A phenylalanine on a helix of the bacterial ribonuclease VapC lies at the heart of this site, touched by two loops of a 113-residue nanobody. Other hydrophobic side chains surround it, and exposed backbone runs along the edge. All structures and binding effects described here are computed, not measured.

Target: MRLWILDTDTLSLFLHGEPNVCQRVSRVVPDELAVAIITVEEVLTGWYAEVRRARRDEQLVRAYAALQQAVEFFRFVRILPFNQDAVRRYHELRRQHRRVGTNDLRIAAIAMEHLGIVVTRNEGDFGVVEGLVTEDWSTLSE

Starting nanobody: QVQLQESGGGLVQPGGSLRLSCAASGTNVFGSNMGWYRQAPGKERELVASIKGWFNKEYAESVEGRFTISRDNVKNTLYLQMNSLKPEDTAMYYCRDINTDSWGQGTQVTVSS

Computed backbone of the complex, before any changes:
């Protein structure tokens, strides 16, 4: 069984209805789709920041509505943990790829521990990680 | 191959309610951009309601507040709850997978006294 792990950028495209990403998501069953806990953290951090930046009631209502929808989505999708095996692999990757961002390496480590495919538009960062399989769902499907 | 089958249409009195169902195969409604459309005799097919991405629902002005689009991901089915029906809602109702431009055969809704 294949496992596709959406990175934060790809998840954002899906949540907003981007046609190419949605078409690919519609082809998989929920058990084949996952996010790393790192992506959950990044999404929630973004909406917490929007709540705190809101100056008008309309902005606050929109920010809380988006936060609520993100929480509902995370109740539905499989969330992969950053456990002891992932942290050991992260440290190995960190030594090899010091120019790649910390969160991207944590996602890569999780993906490798699950033999998953990272769905990303960031080939520059993920593509340097040897043995990691990636796909870009934002381009036209073949 | 995406296949869509509508059901739940029928004859109803003004003020009544119906729930339309669209059973899908070849696509997962969880991830699909989908919509309900309708076509009355002599008119063009028009959007009634859509759901895109995870949470983006849109409704035609004429049905807002009366109709609700939703999904059941376990049954892989799209729904349209239609309340407070009016004679003007009489039409053939179609389910569409927007990204693949796939359509069902439609289900007739007739609202008459």

Numbering is sequential along each chain, with no antibody scheme. The binder's F30 in CDR1 and W54 in CDR2 both meet that phenylalanine, the target's F14. The starting design is the first running best.

The N33D candidate is built from the running best and is predicted to be much the weaker binder. The binder's N33, in CDR1, hydrogen-bonds to the backbone of target G17 and rests against C22. With aspartate, no reliable binding arrangement emerges. The shape is nearly the same, so the likely trouble is the added charge or the loss of the amide's hydrogen-bond donor.

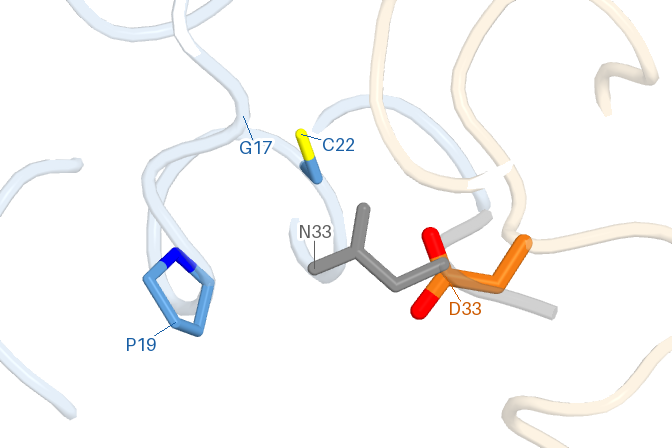
N33D beside target G17, P19 and C22, with the old side chain gray, the new one orange and target residues blue. Here and below, any dashes link polar atoms that lie close in one sampled model; the discussion ignores those that don't recur across predictions.

S32Q is a predicted loss for binding. The binder's S32, in CDR1, only grazes target S26, whereas glutamine lies against it and forms a hydrogen bond. These added contacts do not explain the loss, though a longer side chain may be awkward to accommodate here.

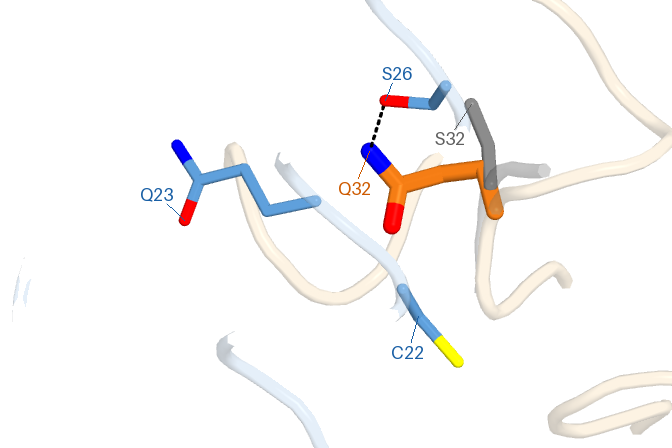
S32Q with target C22, Q23 and S26.

At the same position, S32Y sharply lowers predicted affinity. Tyrosine finds no lasting contact, and two hydrogen bonds disappear: binder N28 to the backbone of target S26, and binder N33 to that of G17. Taken with the glutamine result, this suggests that extra bulk here unsettles CDR1.

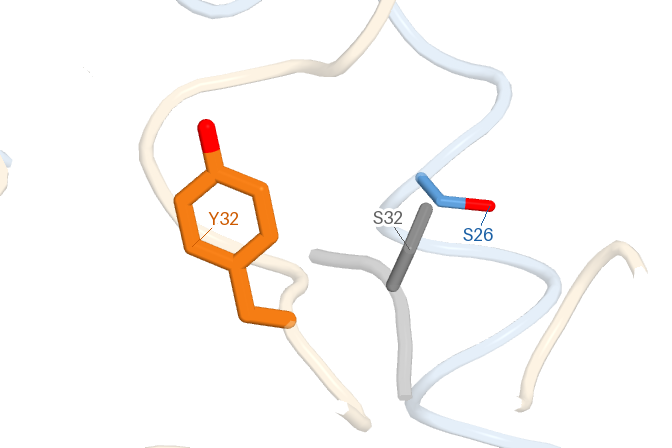
S32Y with target S26.

From what the model says, G53F likely diminishes binding greatly. The binder's G53, in CDR2, brushes target F14, L15, H16, G17 and C22, and the phenylalanine candidate cannot be placed with confidence. Glycine probably lets the loop approach a surface that leaves no room for a ring.

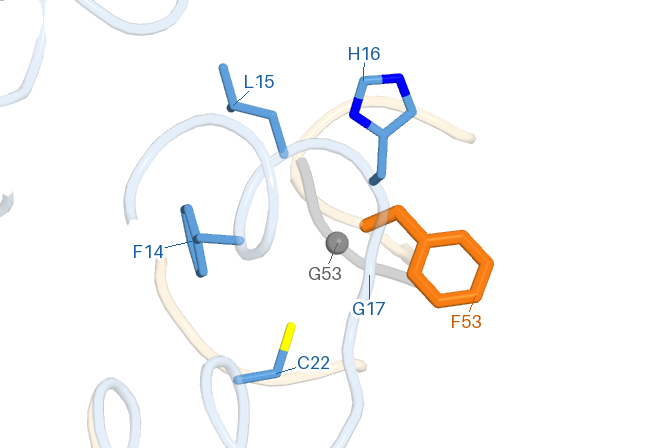
G53F with target F14, L15, H16, G17 and C22.

The F30L candidate, again made from the starting design, is computed to be the weaker binder. The binder's F30 nestles among target F14, V25, L33, F73 and F76, while leucine retains only F14. Hydrophobicity alone seems insufficient, and the patch appears to favor the breadth of an aromatic ring.

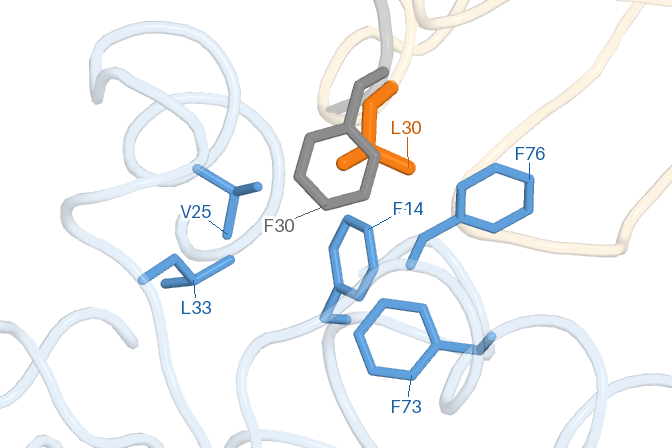
F30L with target F14, V25, L33, F73 and F76.

G31L is a modelled loss for binding. The binder's G31, in CDR1, skims target F14, C22, V25 and S26. Leucine presses against target V25 and P30, and binder N99 gains a hydrogen bond and close contact with S26. However, binder N28 loses its hydrogen bonds to the backbone of S26 and V28, and binder F30 leaves V25. The new side chain seems to displace its neighbors.

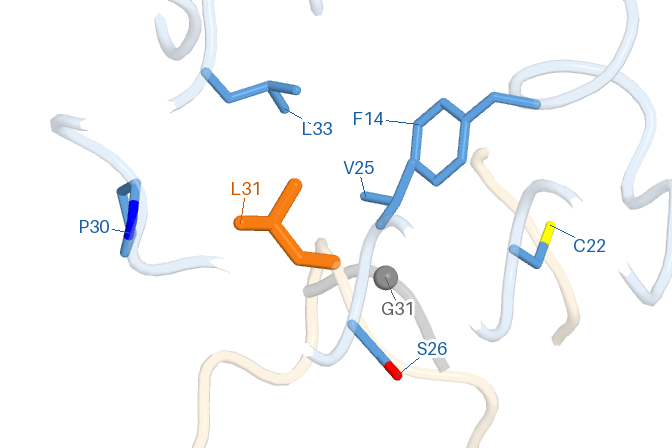
G31L with target F14, C22, V25, S26, P30 and L33.

F30K lowers expected affinity by a wide margin. The ring's contacts with the hydrophobic patch give way to an uncertain placement of the whole binder. Lysine would bring a charge among nonpolar side chains, where shedding its water is probably costly.

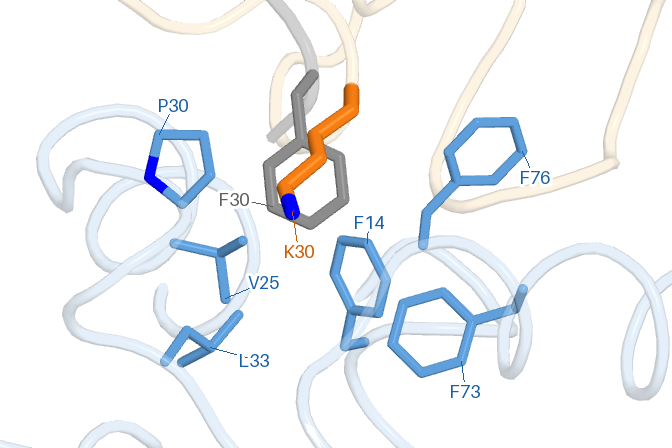
F30K with target F14, V25, P30, L33, F73 and F76.

In the model, F30D likely weakens binding severely. It too yields no dependable arrangement. Aspartate is both short and charged, and the series at this position suggests that the patch favors a large nonpolar side chain and rejects charge of either sign.

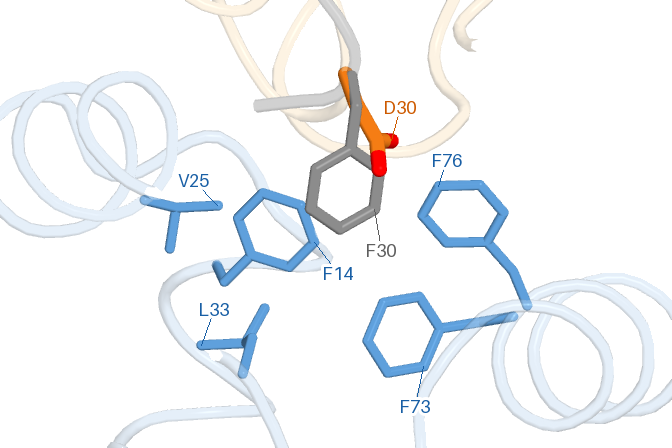
F30D, laid onto the earlier design's pose, with target F14, V25, L33, F73 and F76.

Made from the running best, the N33Y candidate is predicted to bind far more weakly. Tyrosine gives up the hydrogen bond to target G17 and the contact with C22, and makes no consistent replacement. Together with N33D, this points to a spot that suits a compact, neutral amide.

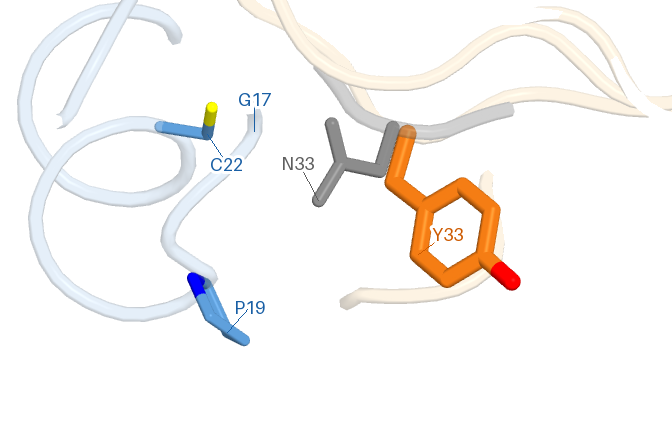
N33Y with target G17, P19 and C22.

N28Y is a large predicted gain for binding and becomes the running best. The binder's N28, in CDR1, touches target S26 and hydrogen-bonds to the backbone of S26 and V28. Tyrosine keeps the backbone-to-backbone bond with S26, drops the bond to V28, and lies along target S26, R27, V28, V29 and P30.

Elsewhere, binder F55 gains a backbone bond with target L15, binder F30 loses target L33 and F76, and framework N73 also leaves F76. The ring's broad coverage where the target's helix runs into a loop plausibly outweighs these losses.

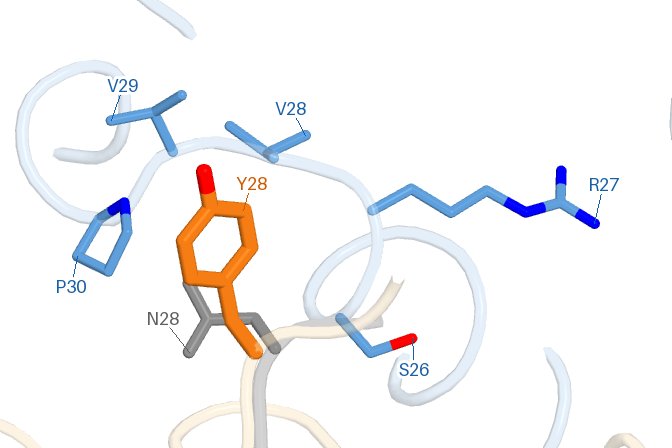
N28Y with target S26, R27, V28, V29 and P30.

Added to N28Y, N99E raises predicted affinity and is carried forward. The binder's N99, in CDR3, rests on target P19 and hydrogen-bonds to its backbone. Glutamate keeps the contact but loses the bond, so the contacts do not account for the gain. A longer-range electrostatic effect is possible, but no salt bridge appears.

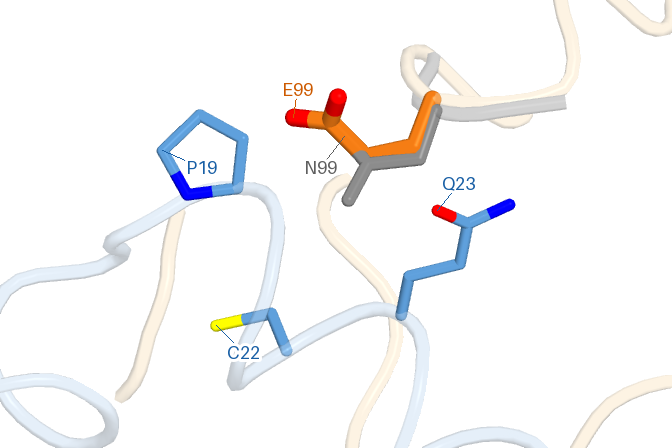
N99E with target P19, C22 and Q23.

According to the model, F55D likely diminishes binding greatly relative to N28Y/N99E. In that running best, the binder's F55, in CDR2, sits against target L15, H16, W47, Q69 and A70 and shares a backbone hydrogen bond with L15. Aspartate holds none of these steadily, and binder W54 loses its bond to the backbone of Q69. The ring probably seats this part of the loop on a surface ill suited to a small charged group.

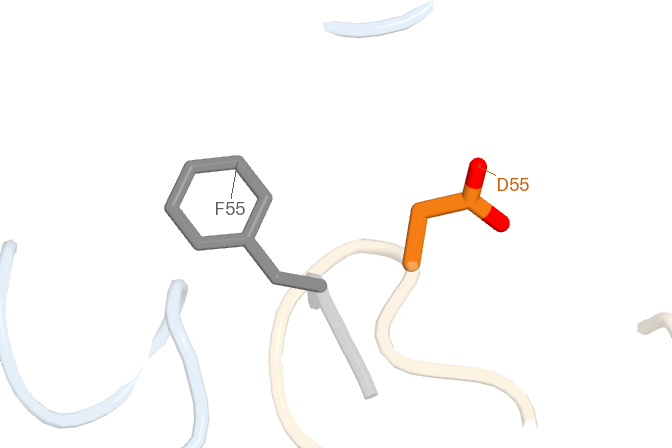
F55D, with the old binder laid onto the new pose and no target residue close enough to be drawn.

The Y28R candidate is built from the running best and is expected to be by far the weaker binder. Arginine keeps the backbone bond with target S26 and adds hydrogen bonds to the backbone of V25 and V28, but of the surface that tyrosine covers it lies against only P30. Binder F30 regains target F76, and binder W54 picks up E72. The extra hydrogen bonds apparently cannot replace the ring's coverage.

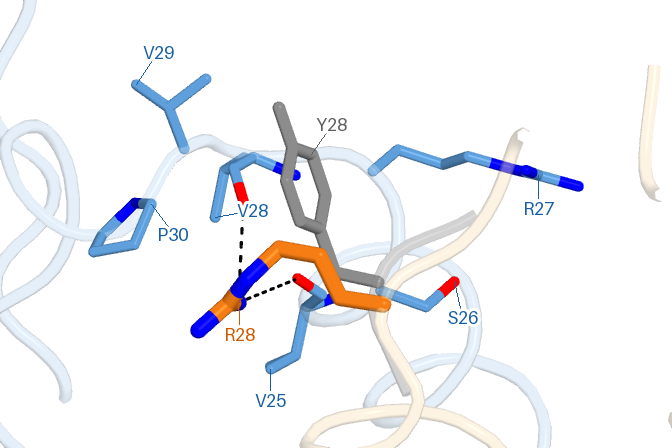
Y28R with target V25, S26, R27, V28, V29 and P30.

Y28D is a heavy computed loss for binding. Tyrosine's contacts from target S26 to P30 are replaced by no trustworthy placement at all. Across asparagine, arginine, aspartate and tyrosine, the broad uncharged ring seems the best match for this stretch.

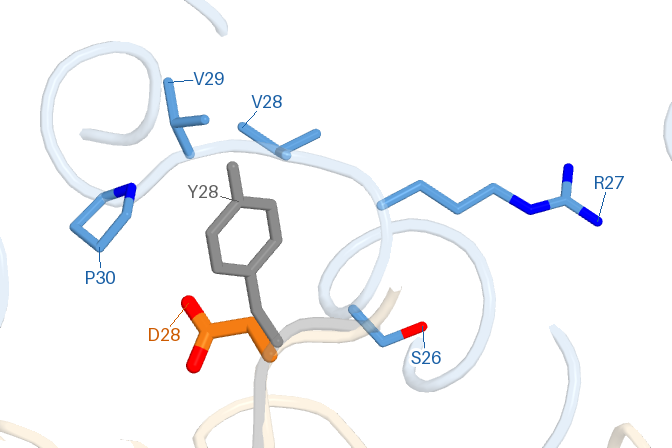
Y28D with target S26, R27, V28, V29 and P30.

W54V keeps predicted affinity about unchanged, and the running best retains tryptophan. The binder's W54 leans on target L15, Q69, F73 and F76 and hydrogen-bonds to the backbone of L15 and Q69. Valine loses F76 and the Q69 bond but preserves the rest. The shared backbone bond and nearby hydrophobic contacts may therefore matter more than the size of the indole.

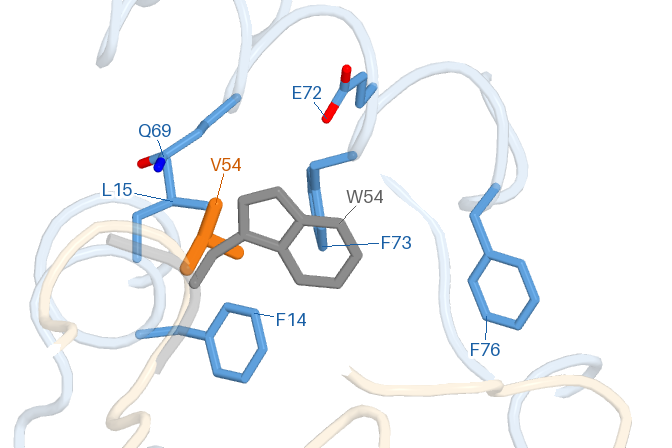
W54V with target F14, L15, Q69, E72, F73 and F76.

The best design overall is N28Y/N99E, with a confidently modelled interface and far stronger predicted binding than the start. Its CDR2 also hydrogen-bonds to the backbone of target H16 through N56.

Final nanobody: QVQLQESGGGLVQPGGSLRLSCAASGTYVFGSNMGWYRQAPGKERELVASIKGWFNKEYAESVEGRFTISRDNVKNTLYLQMNSLKPEDTAMYYCRDIETDSWGQGTQVTVSS

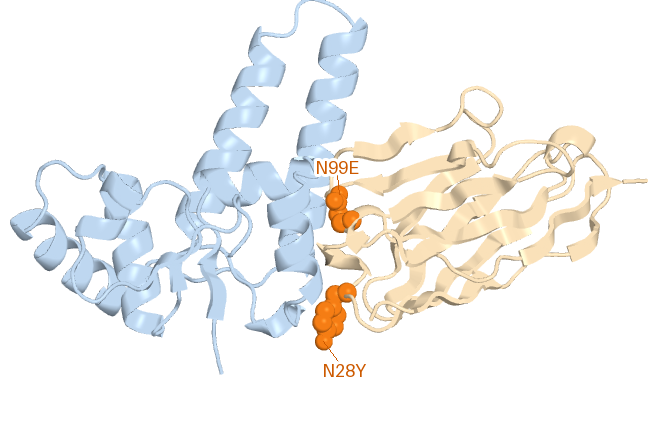
The final complex, with the target pale blue, the binder pale orange and the side chains that differ from the start as orange spheres.

The predictions favor a binder anchored by three aromatic side chains: Y28 along the target's S26 to P30, F30 against target F14, V25 and F73, and F55 on the surface around target L15 and W47. Between these anchors, they favor glycine at binder positions 31 and 53, a small serine at 32, and asparagine at 33 to meet the backbone of target G17. Binder position 54 accepts either tryptophan or valine, both keeping the backbone bond to L15. Glutamate is preferred to asparagine at 99, for reasons that remain unclear.

The edits to avoid are those that put charge at the aromatic anchors or at 33, shrink the ring at 30, or add bulk at 31, 32, 33 or 53. In these models, covering the target's nonpolar surface while preserving existing backbone bonds is a better guide than adding hydrogen bonds.